Target, a PPPDE domain-containing protein from Microsporidia: MHNEVVLRVYDLSNGQAKAISKKLLGVQLDGIWHTSIEVFGSEYFFSTQIMKCVPGMTKYGLPVHVHNLGASNKTIVELEEELSKLKKKFNFKTYNVLLNNCNHFSDDVVFFLLEKNLPKYIMEIHESVLRTPLAASFIGMGNQFNPGAE

Starting design, a 65-residue minibinder: MDPFDEFYAVVIMIILIYVFFKELEKDKKLSPEEKEKLRKEYEKIMKELEEELERLMREIREIRA

Modelled complex:
């Protein structure tokens, strides 16, 4: 189905977050998530620019989770117009590891397509991280990619 | 893997491991010996992640330069 919106979830840690957290902390971090949205025959994601590829052919290998989020009432033309607008928000200069990353893009795209947000577990980590004082240091670094610049 | 994706993963891992370890230090059910063993493992892992972070920051600066 071309108008079915499919969320693909990749573990950037390749299982290491889960292994380390289980061994060290006695708590379980299930992974470090990167996400993509498959719709209208293409897979869309943001790394430092918005990318479009043949479904299943991303550089991230095999997804660890795949979710069918439902059918969109949007057309491919409407999506491409929205993606063009999103380039102002999601690009090399605006990337921020904590405030404006791949998962924020996927969340915005899903909201445009379905008026839904990503499954809670994807963004839950960001919310938890942002509440820590340590996050402020990384927020300042992320915009500039000059972490030593104060 | 793209250095920006790697940077994201390392940053999130550093913050989460830090947060969970600080909560662990407050856990009264752990013996002092257990806390010391966990602290040593935490320091080892964090040192490795910090070294990785420094390498990635250098690499990303060169890309943006």

The binder's first helix lies along a largely hydrophobic site that includes target I32, V97, V129 and F138. Its N-terminal end meets target K59 and Y60, while its second helix reaches target L24, M141 and F145. Nothing here is measured in a lab: all structures and outcomes are computed.

Each mutant is made from, and compared with, the best design so far. Residues are the binder's unless marked as the target's.

## Mutant 1

Problem: Is F to V at position 7, with V to M at 11, worth pursuing for binding?

Solution: No, predicted binding is far worse. Both original residues pack against target V97, and the mutant has no reliable pose. Losing the ring or lengthening its neighbor may spoil the fit.

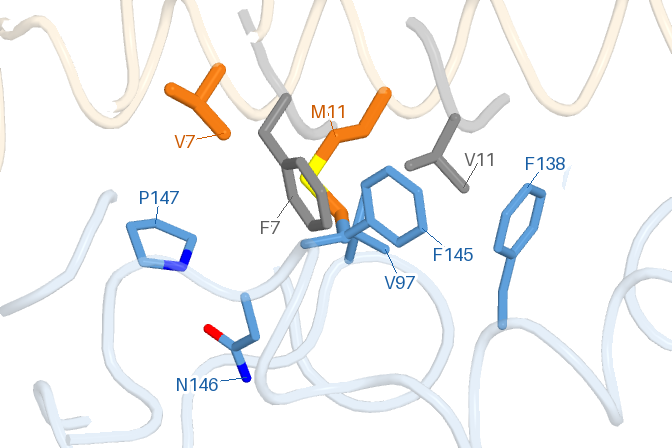
Mutations at 7 and 11 near target V97, F138 and F145, with old side chains gray, new ones orange and target residues blue. The close-ups each come from a single predicted structure, whose polar contacts are dashed; the description keeps to bonds found in a majority of the models.

## Mutant 2

Problem: Rate R to E at position 61 as positive, negative or null for affinity.

Solution: Null, the prediction suggests. R61 only grazes target F145 and E61 makes no lasting contact, so charge probably matters little here.

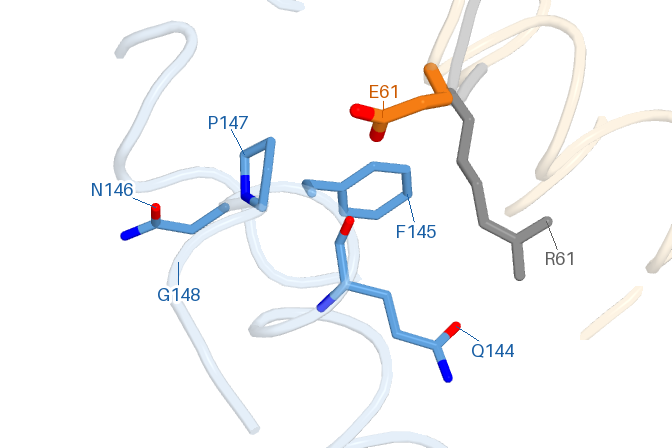
R to E at 61 near target F145 and N146.

## Mutant 3

Problem: With F to L at position 4, I to K at 12, M to H at 57 and R to Q at 64, is binding tightened or loosened?

Solution: Loosened, by prediction, with no dependable pose. Placing charged lysine where I12 meets hydrophobic target I32 is a plausible cause, though not isolated.

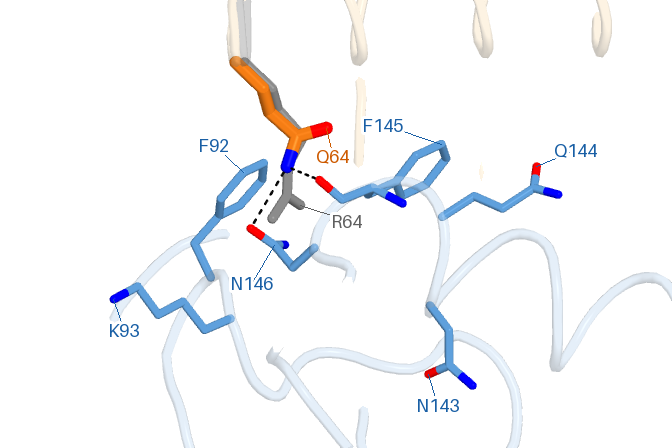
R to Q at 64 near target F92 and F145.

## Mutant 4

Problem: Is it worth pursuing M to W at position 1, V to L at 11, I to L at 12 and R to K at 64?

Solution: No, modelled binding is worse. L11 trades target F138 for M141, and K64 loses target F145 and the hydrogen bond to target F92's backbone. L12 gains contacts, but shape may matter more than added packing.

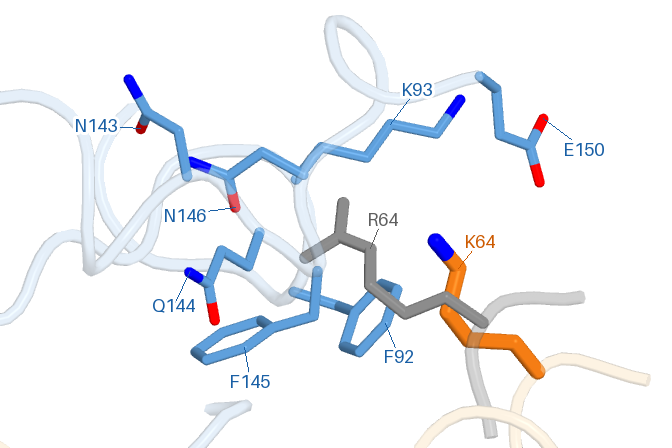
R to K at 64 near target F92 and F145.

## Mutant 5

Problem: Rate D to W at position 5, with V to H at 19, for affinity.

Solution: Strongly negative in the prediction, which finds no settled pose. D5 pairs with target K59 and hydrogen-bonds to target Y60, roles bulky tryptophan seems ill suited to fill. The loss of V19, which rests on target T132, may contribute.

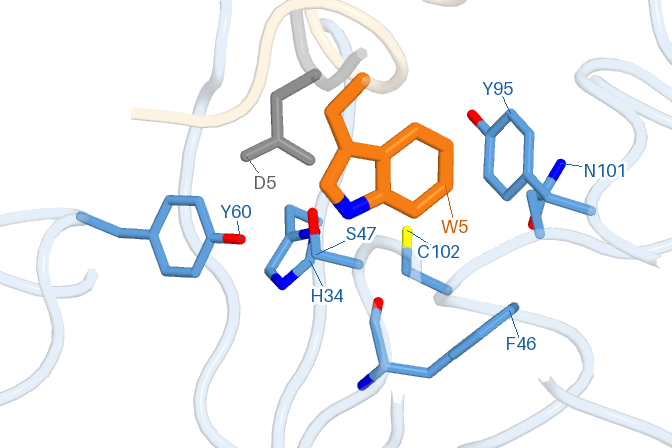
D to W at 5, overlaid on the earlier pose, near target H34 and Y60.

## Mutant 6

Problem: Do Y to H at position 8, A to V at 9, Y to L at 42 and R to Q at 64 tighten or loosen binding?

Solution: Seemingly neither, as computed. H8 keeps tyrosine's hydrogen bond to target H126 but loses the one to target N103. V9 adds packing on target L12 and S13, so gains and losses may cancel.

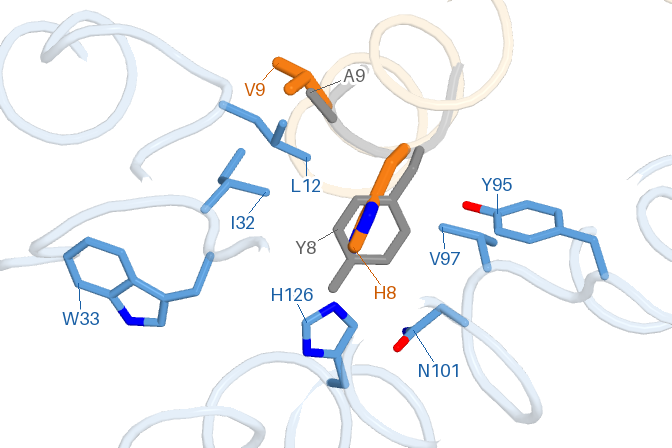
Mutations at 8 and 9 near target L12, I32 and H126.

## Mutant 7

Problem: Is it worth pursuing D to E at position 2, A to L at 9, F to W at 20 and E to P at 41?

Solution: Not for binding, which is predicted to be about unchanged. E2 keeps the salt bridge to target K59, and W20 shifts from target L25, V27 and L29 to L24. Positions 9 and 20 apparently have room for larger residues.

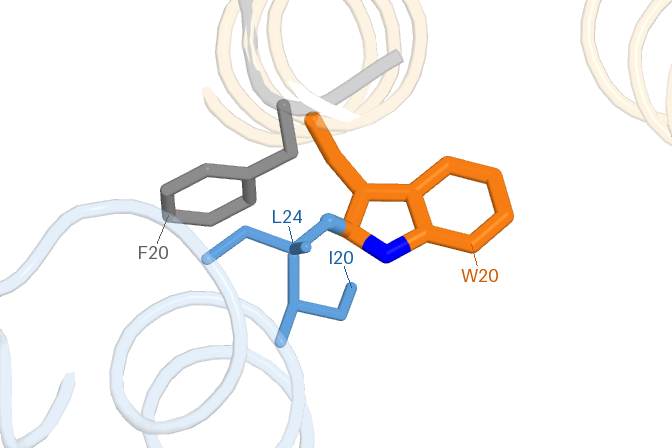
F to W at 20 near target I20 and L24, with the old binder overlaid on the new pose.

## Mutant 8

Problem: Rate D to E at position 5 for affinity.

Solution: Strongly negative, by prediction, and the pose becomes uncertain. Glutamate keeps the charge but is one carbon longer, suggesting that the spot beside target Y60 demands aspartate's short reach.

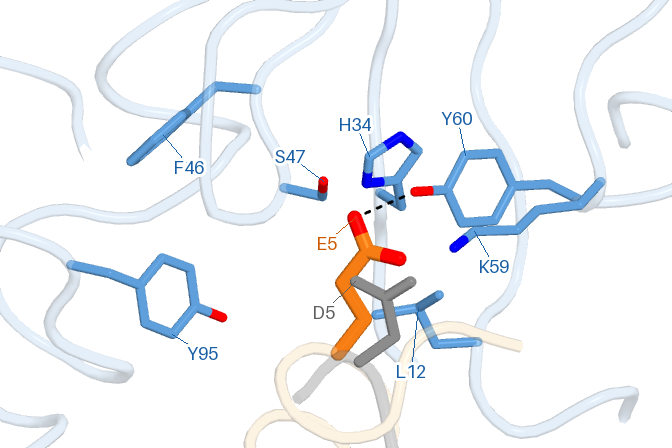
D to E at 5 near target H34, K59 and Y60.

## Mutant 9

Problem: With F to I at position 7, L to S at 38, E to D at 41 and Y to V at 42, does binding tighten or loosen?

Solution: Neither, in the model. I7 keeps target F145 but leaves V97, and the other three make no stable contact. An aromatic ring at 7 appears dispensable.

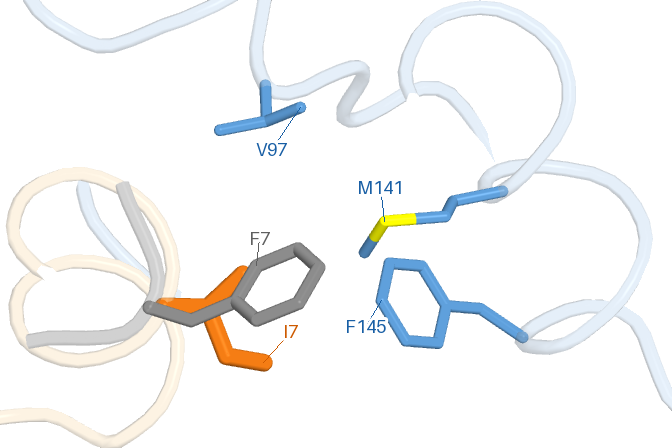
F to I at 7 near target V97, M141 and F145.

## Mutant 10

Problem: Is Y to F at position 18, with F to I at 20, worth pursuing?

Solution: Not for binding, as the prediction hardly moves. F18 still rests on target L134, and I20 on target L25 and L29. Neither the hydroxyl at 18 nor the ring at 20 seems necessary.

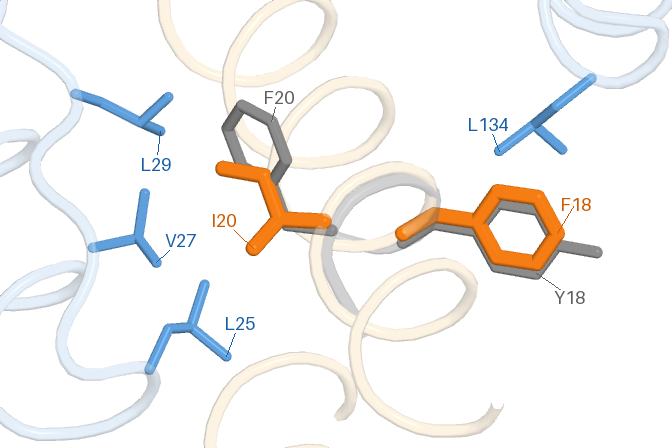
Mutations at 18 and 20 near target L25, L29 and L134.

## Mutant 11

Problem: Rate Y to L at position 42 for affinity.

Solution: Positive, by prediction, and the mutation is carried forward. Both residues merely brush target L24, so local contacts do not explain it, and the same mutation gave no net gain within mutant 6. A subtle repositioning may help: the backbone at 4 and R64 gain hydrogen bonds to target Y95, although D5 loses its salt bridge.

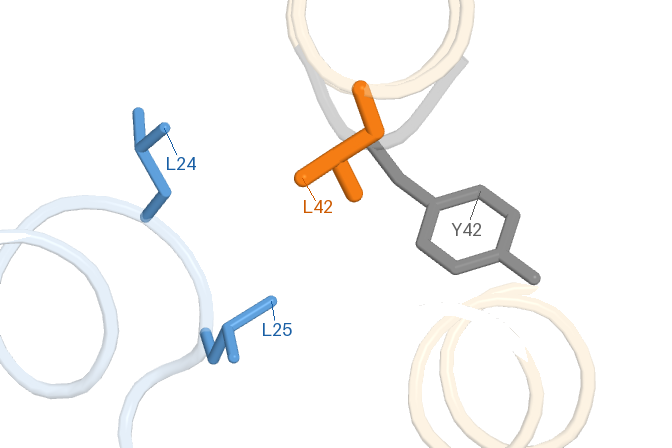
Y to L at 42 near target L24 and L25.

## Mutant 12

Problem: Do A to K at position 9, V to P at 11, L to E at 16 and I to V at 60 tighten or loosen binding?

Solution: They loosen it greatly, as computed, leaving no credible pose. Proline may break the first helix, while the new charges replace residues facing hydrophobic target I32 and L29.

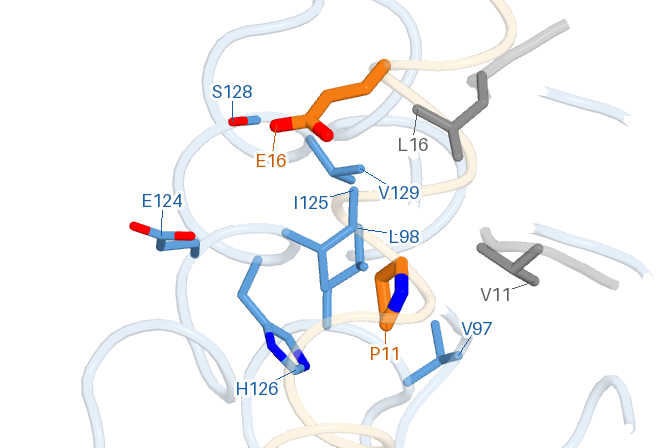
Mutations at 11 and 16, overlaid on the earlier pose, near target V97, I125 and V129.

## Mutant 13

Problem: Is Y to N at position 18, with F to E at 20, worth pursuing?

Solution: Yes, predicted binding is better, and both mutations are kept. N18 stays on target L134. Where F20 packed on target L24, E20 meets target L25 and hydrogen-bonds to the backbone of target G26. This edge may welcome polar groups, though neither mutation is tested alone.

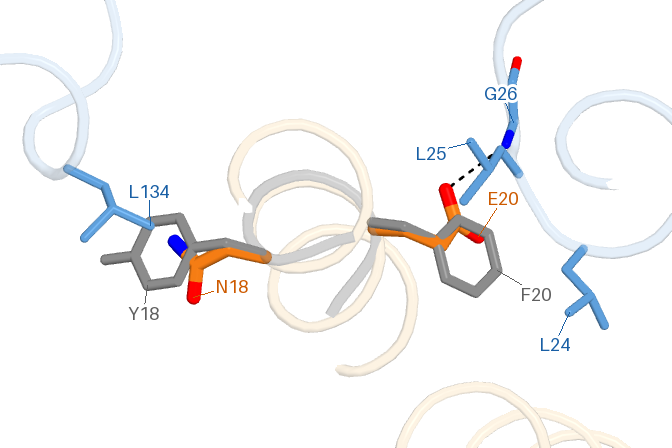
Mutations at 18 and 20 near target L25, G26 and L134.

## Mutant 14

Problem: In this background, rate D to E at position 5 for affinity.

Solution: Strongly negative, the model indicates. D5 now hydrogen-bonds to target H34 and Y60, but E5 keeps only the Y60 bond. Other hydrogen bonds, including that of E20, also vanish, suggesting the longer side chain shifts the binder.

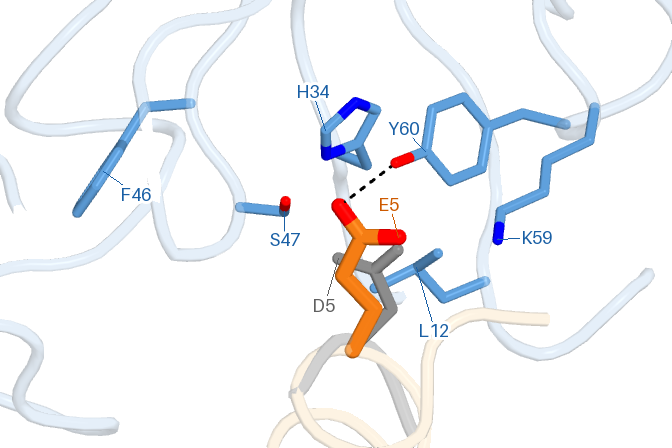
D to E at 5 near target L12, H34 and Y60.

## Mutant 15

Problem: With N to E at position 18, E to K at 20, I to Q at 45 and I to L at 63, is binding tightened or loosened?

Solution: Seemingly neither, by prediction. E18 and K20 keep their packing on target L134 and L25. The bond to target G26 disappears, so it is probably not essential.

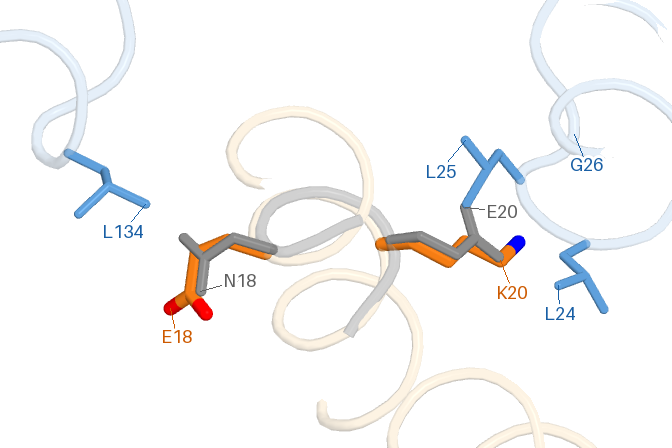
Mutations at 18 and 20 near target L25, G26 and L134.

## Mutant 16

Problem: Is I to F at position 12, with E to D at 20, worth pursuing?

Solution: No, computed binding is far worse. F12 adds target L98, I125 and H126 to its contacts, and D20 still bonds to target G26. However, positions 2, 4 and 5 lose hydrogen bonds, so the ring may be wedging the helix out of place.

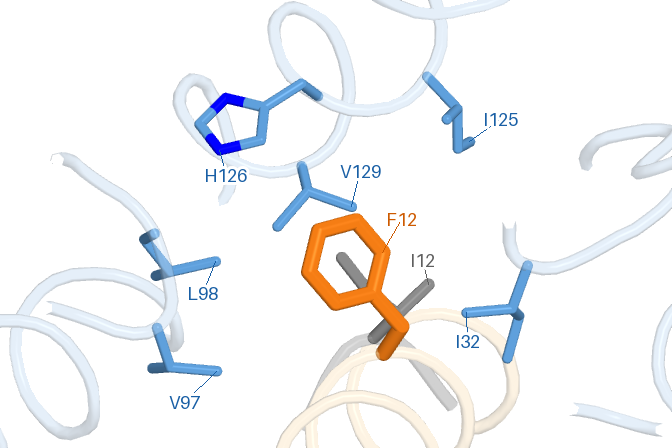
I to F at 12 near target I32, L98, H126 and V129.

## Mutant 17

Problem: Rate Y to I at position 8, with I to A at 12, for affinity.

Solution: Strongly negative in the prediction, with no trustworthy pose. Isoleucine cannot replace Y8's hydrogen bond to target H126, and alanine probably leaves a gap between target I32 and V129.

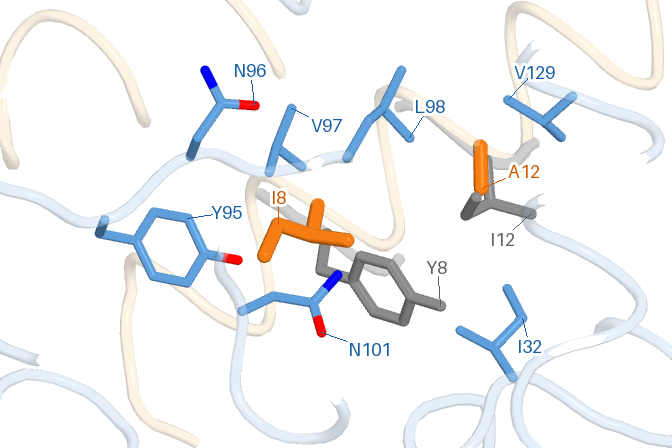
Mutations at 8 and 12, overlaid on the earlier pose, near target I32, V97 and V129.

## Mutant 18

Problem: Does M to L at position 1 tighten or loosen binding?

Solution: Neither, as modelled. The side chain moves from target L12 to Y60, apparently exchanging one peripheral contact for another.

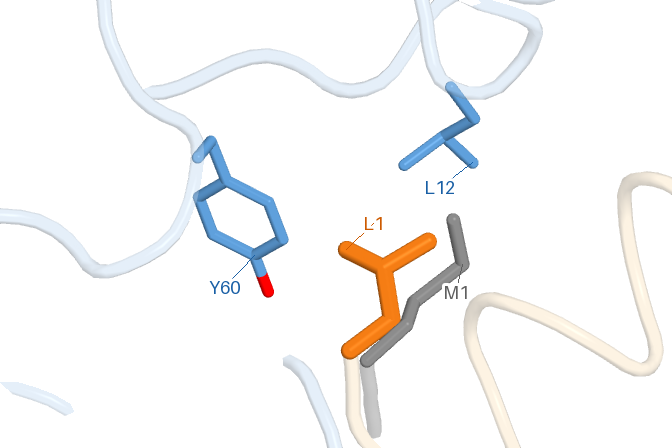
M to L at 1 near target L12 and Y60.

## Mutant 19

Problem: Is it worth pursuing F to L at position 4, L to K at 38, M to Q at 57 and I to M at 63?

Solution: Yes, predicted binding is better, and all four are kept. L4 preserves the packing on target T48, F92 and Y95, and M63 stays on target F92. K38 gains a hydrogen bond to target L24's backbone, while Q57 reaches target F145 as well as M141. Any of these could contribute.

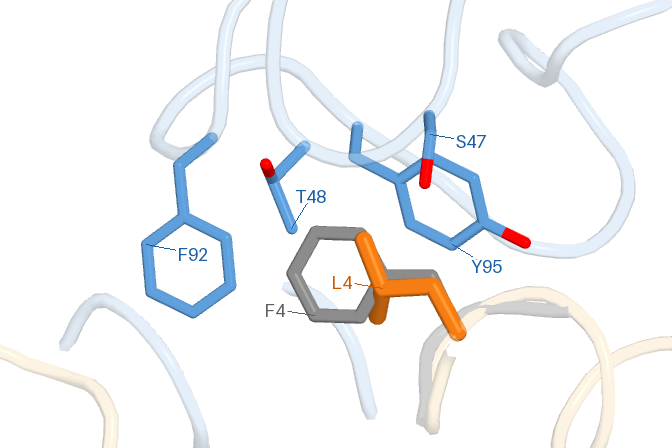
F to L at 4 near target T48, F92 and Y95.

## The resulting design

Mutant 19 is the best overall: MDPLDEFYAVVIMIILINVEFKELEKDKKLSPEEKEKKRKELEKIMKELEEELERLQREIREMRA

It combines the mutations of mutants 11, 13 and 19, and is predicted to bind far better than the start, with a confidently modelled interface.

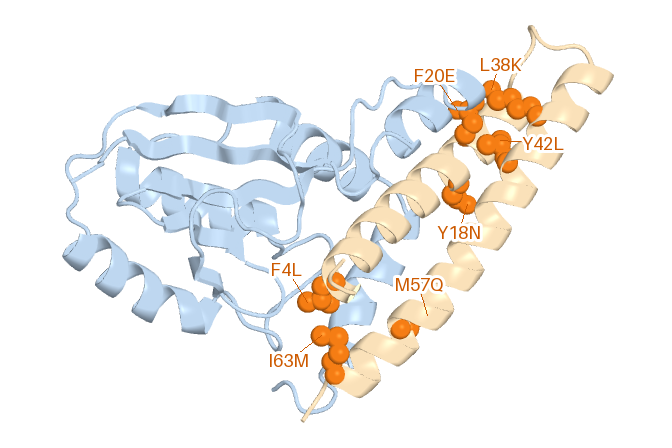
The final complex, with the target pale blue, the binder pale orange and side chains that differ from the start as orange spheres.

## What this target wants

The predictions favor a first helix anchored by aspartate at 5, beside target H34 and Y60. The evidence is clearest here, since even glutamate alone is costly in both backgrounds. They also favor a hydrogen-bonding ring at 8 for target H126, valine at 11 against target V97 and F138, and isoleucine at 12 between target I32 and V129, though these preferences rest on combined mutations. Hydrophobic side chains at 4, 7, 15 and 16 complete this face.

The edges allow more variety. Polar residues suit 18, 20, 38 and 57, and leucine is favored over tyrosine at 42, near target L24. The predictions argue against lengthening residue 5, resizing 11 or 12, and placing charge or proline in the middle of the hydrophobic face.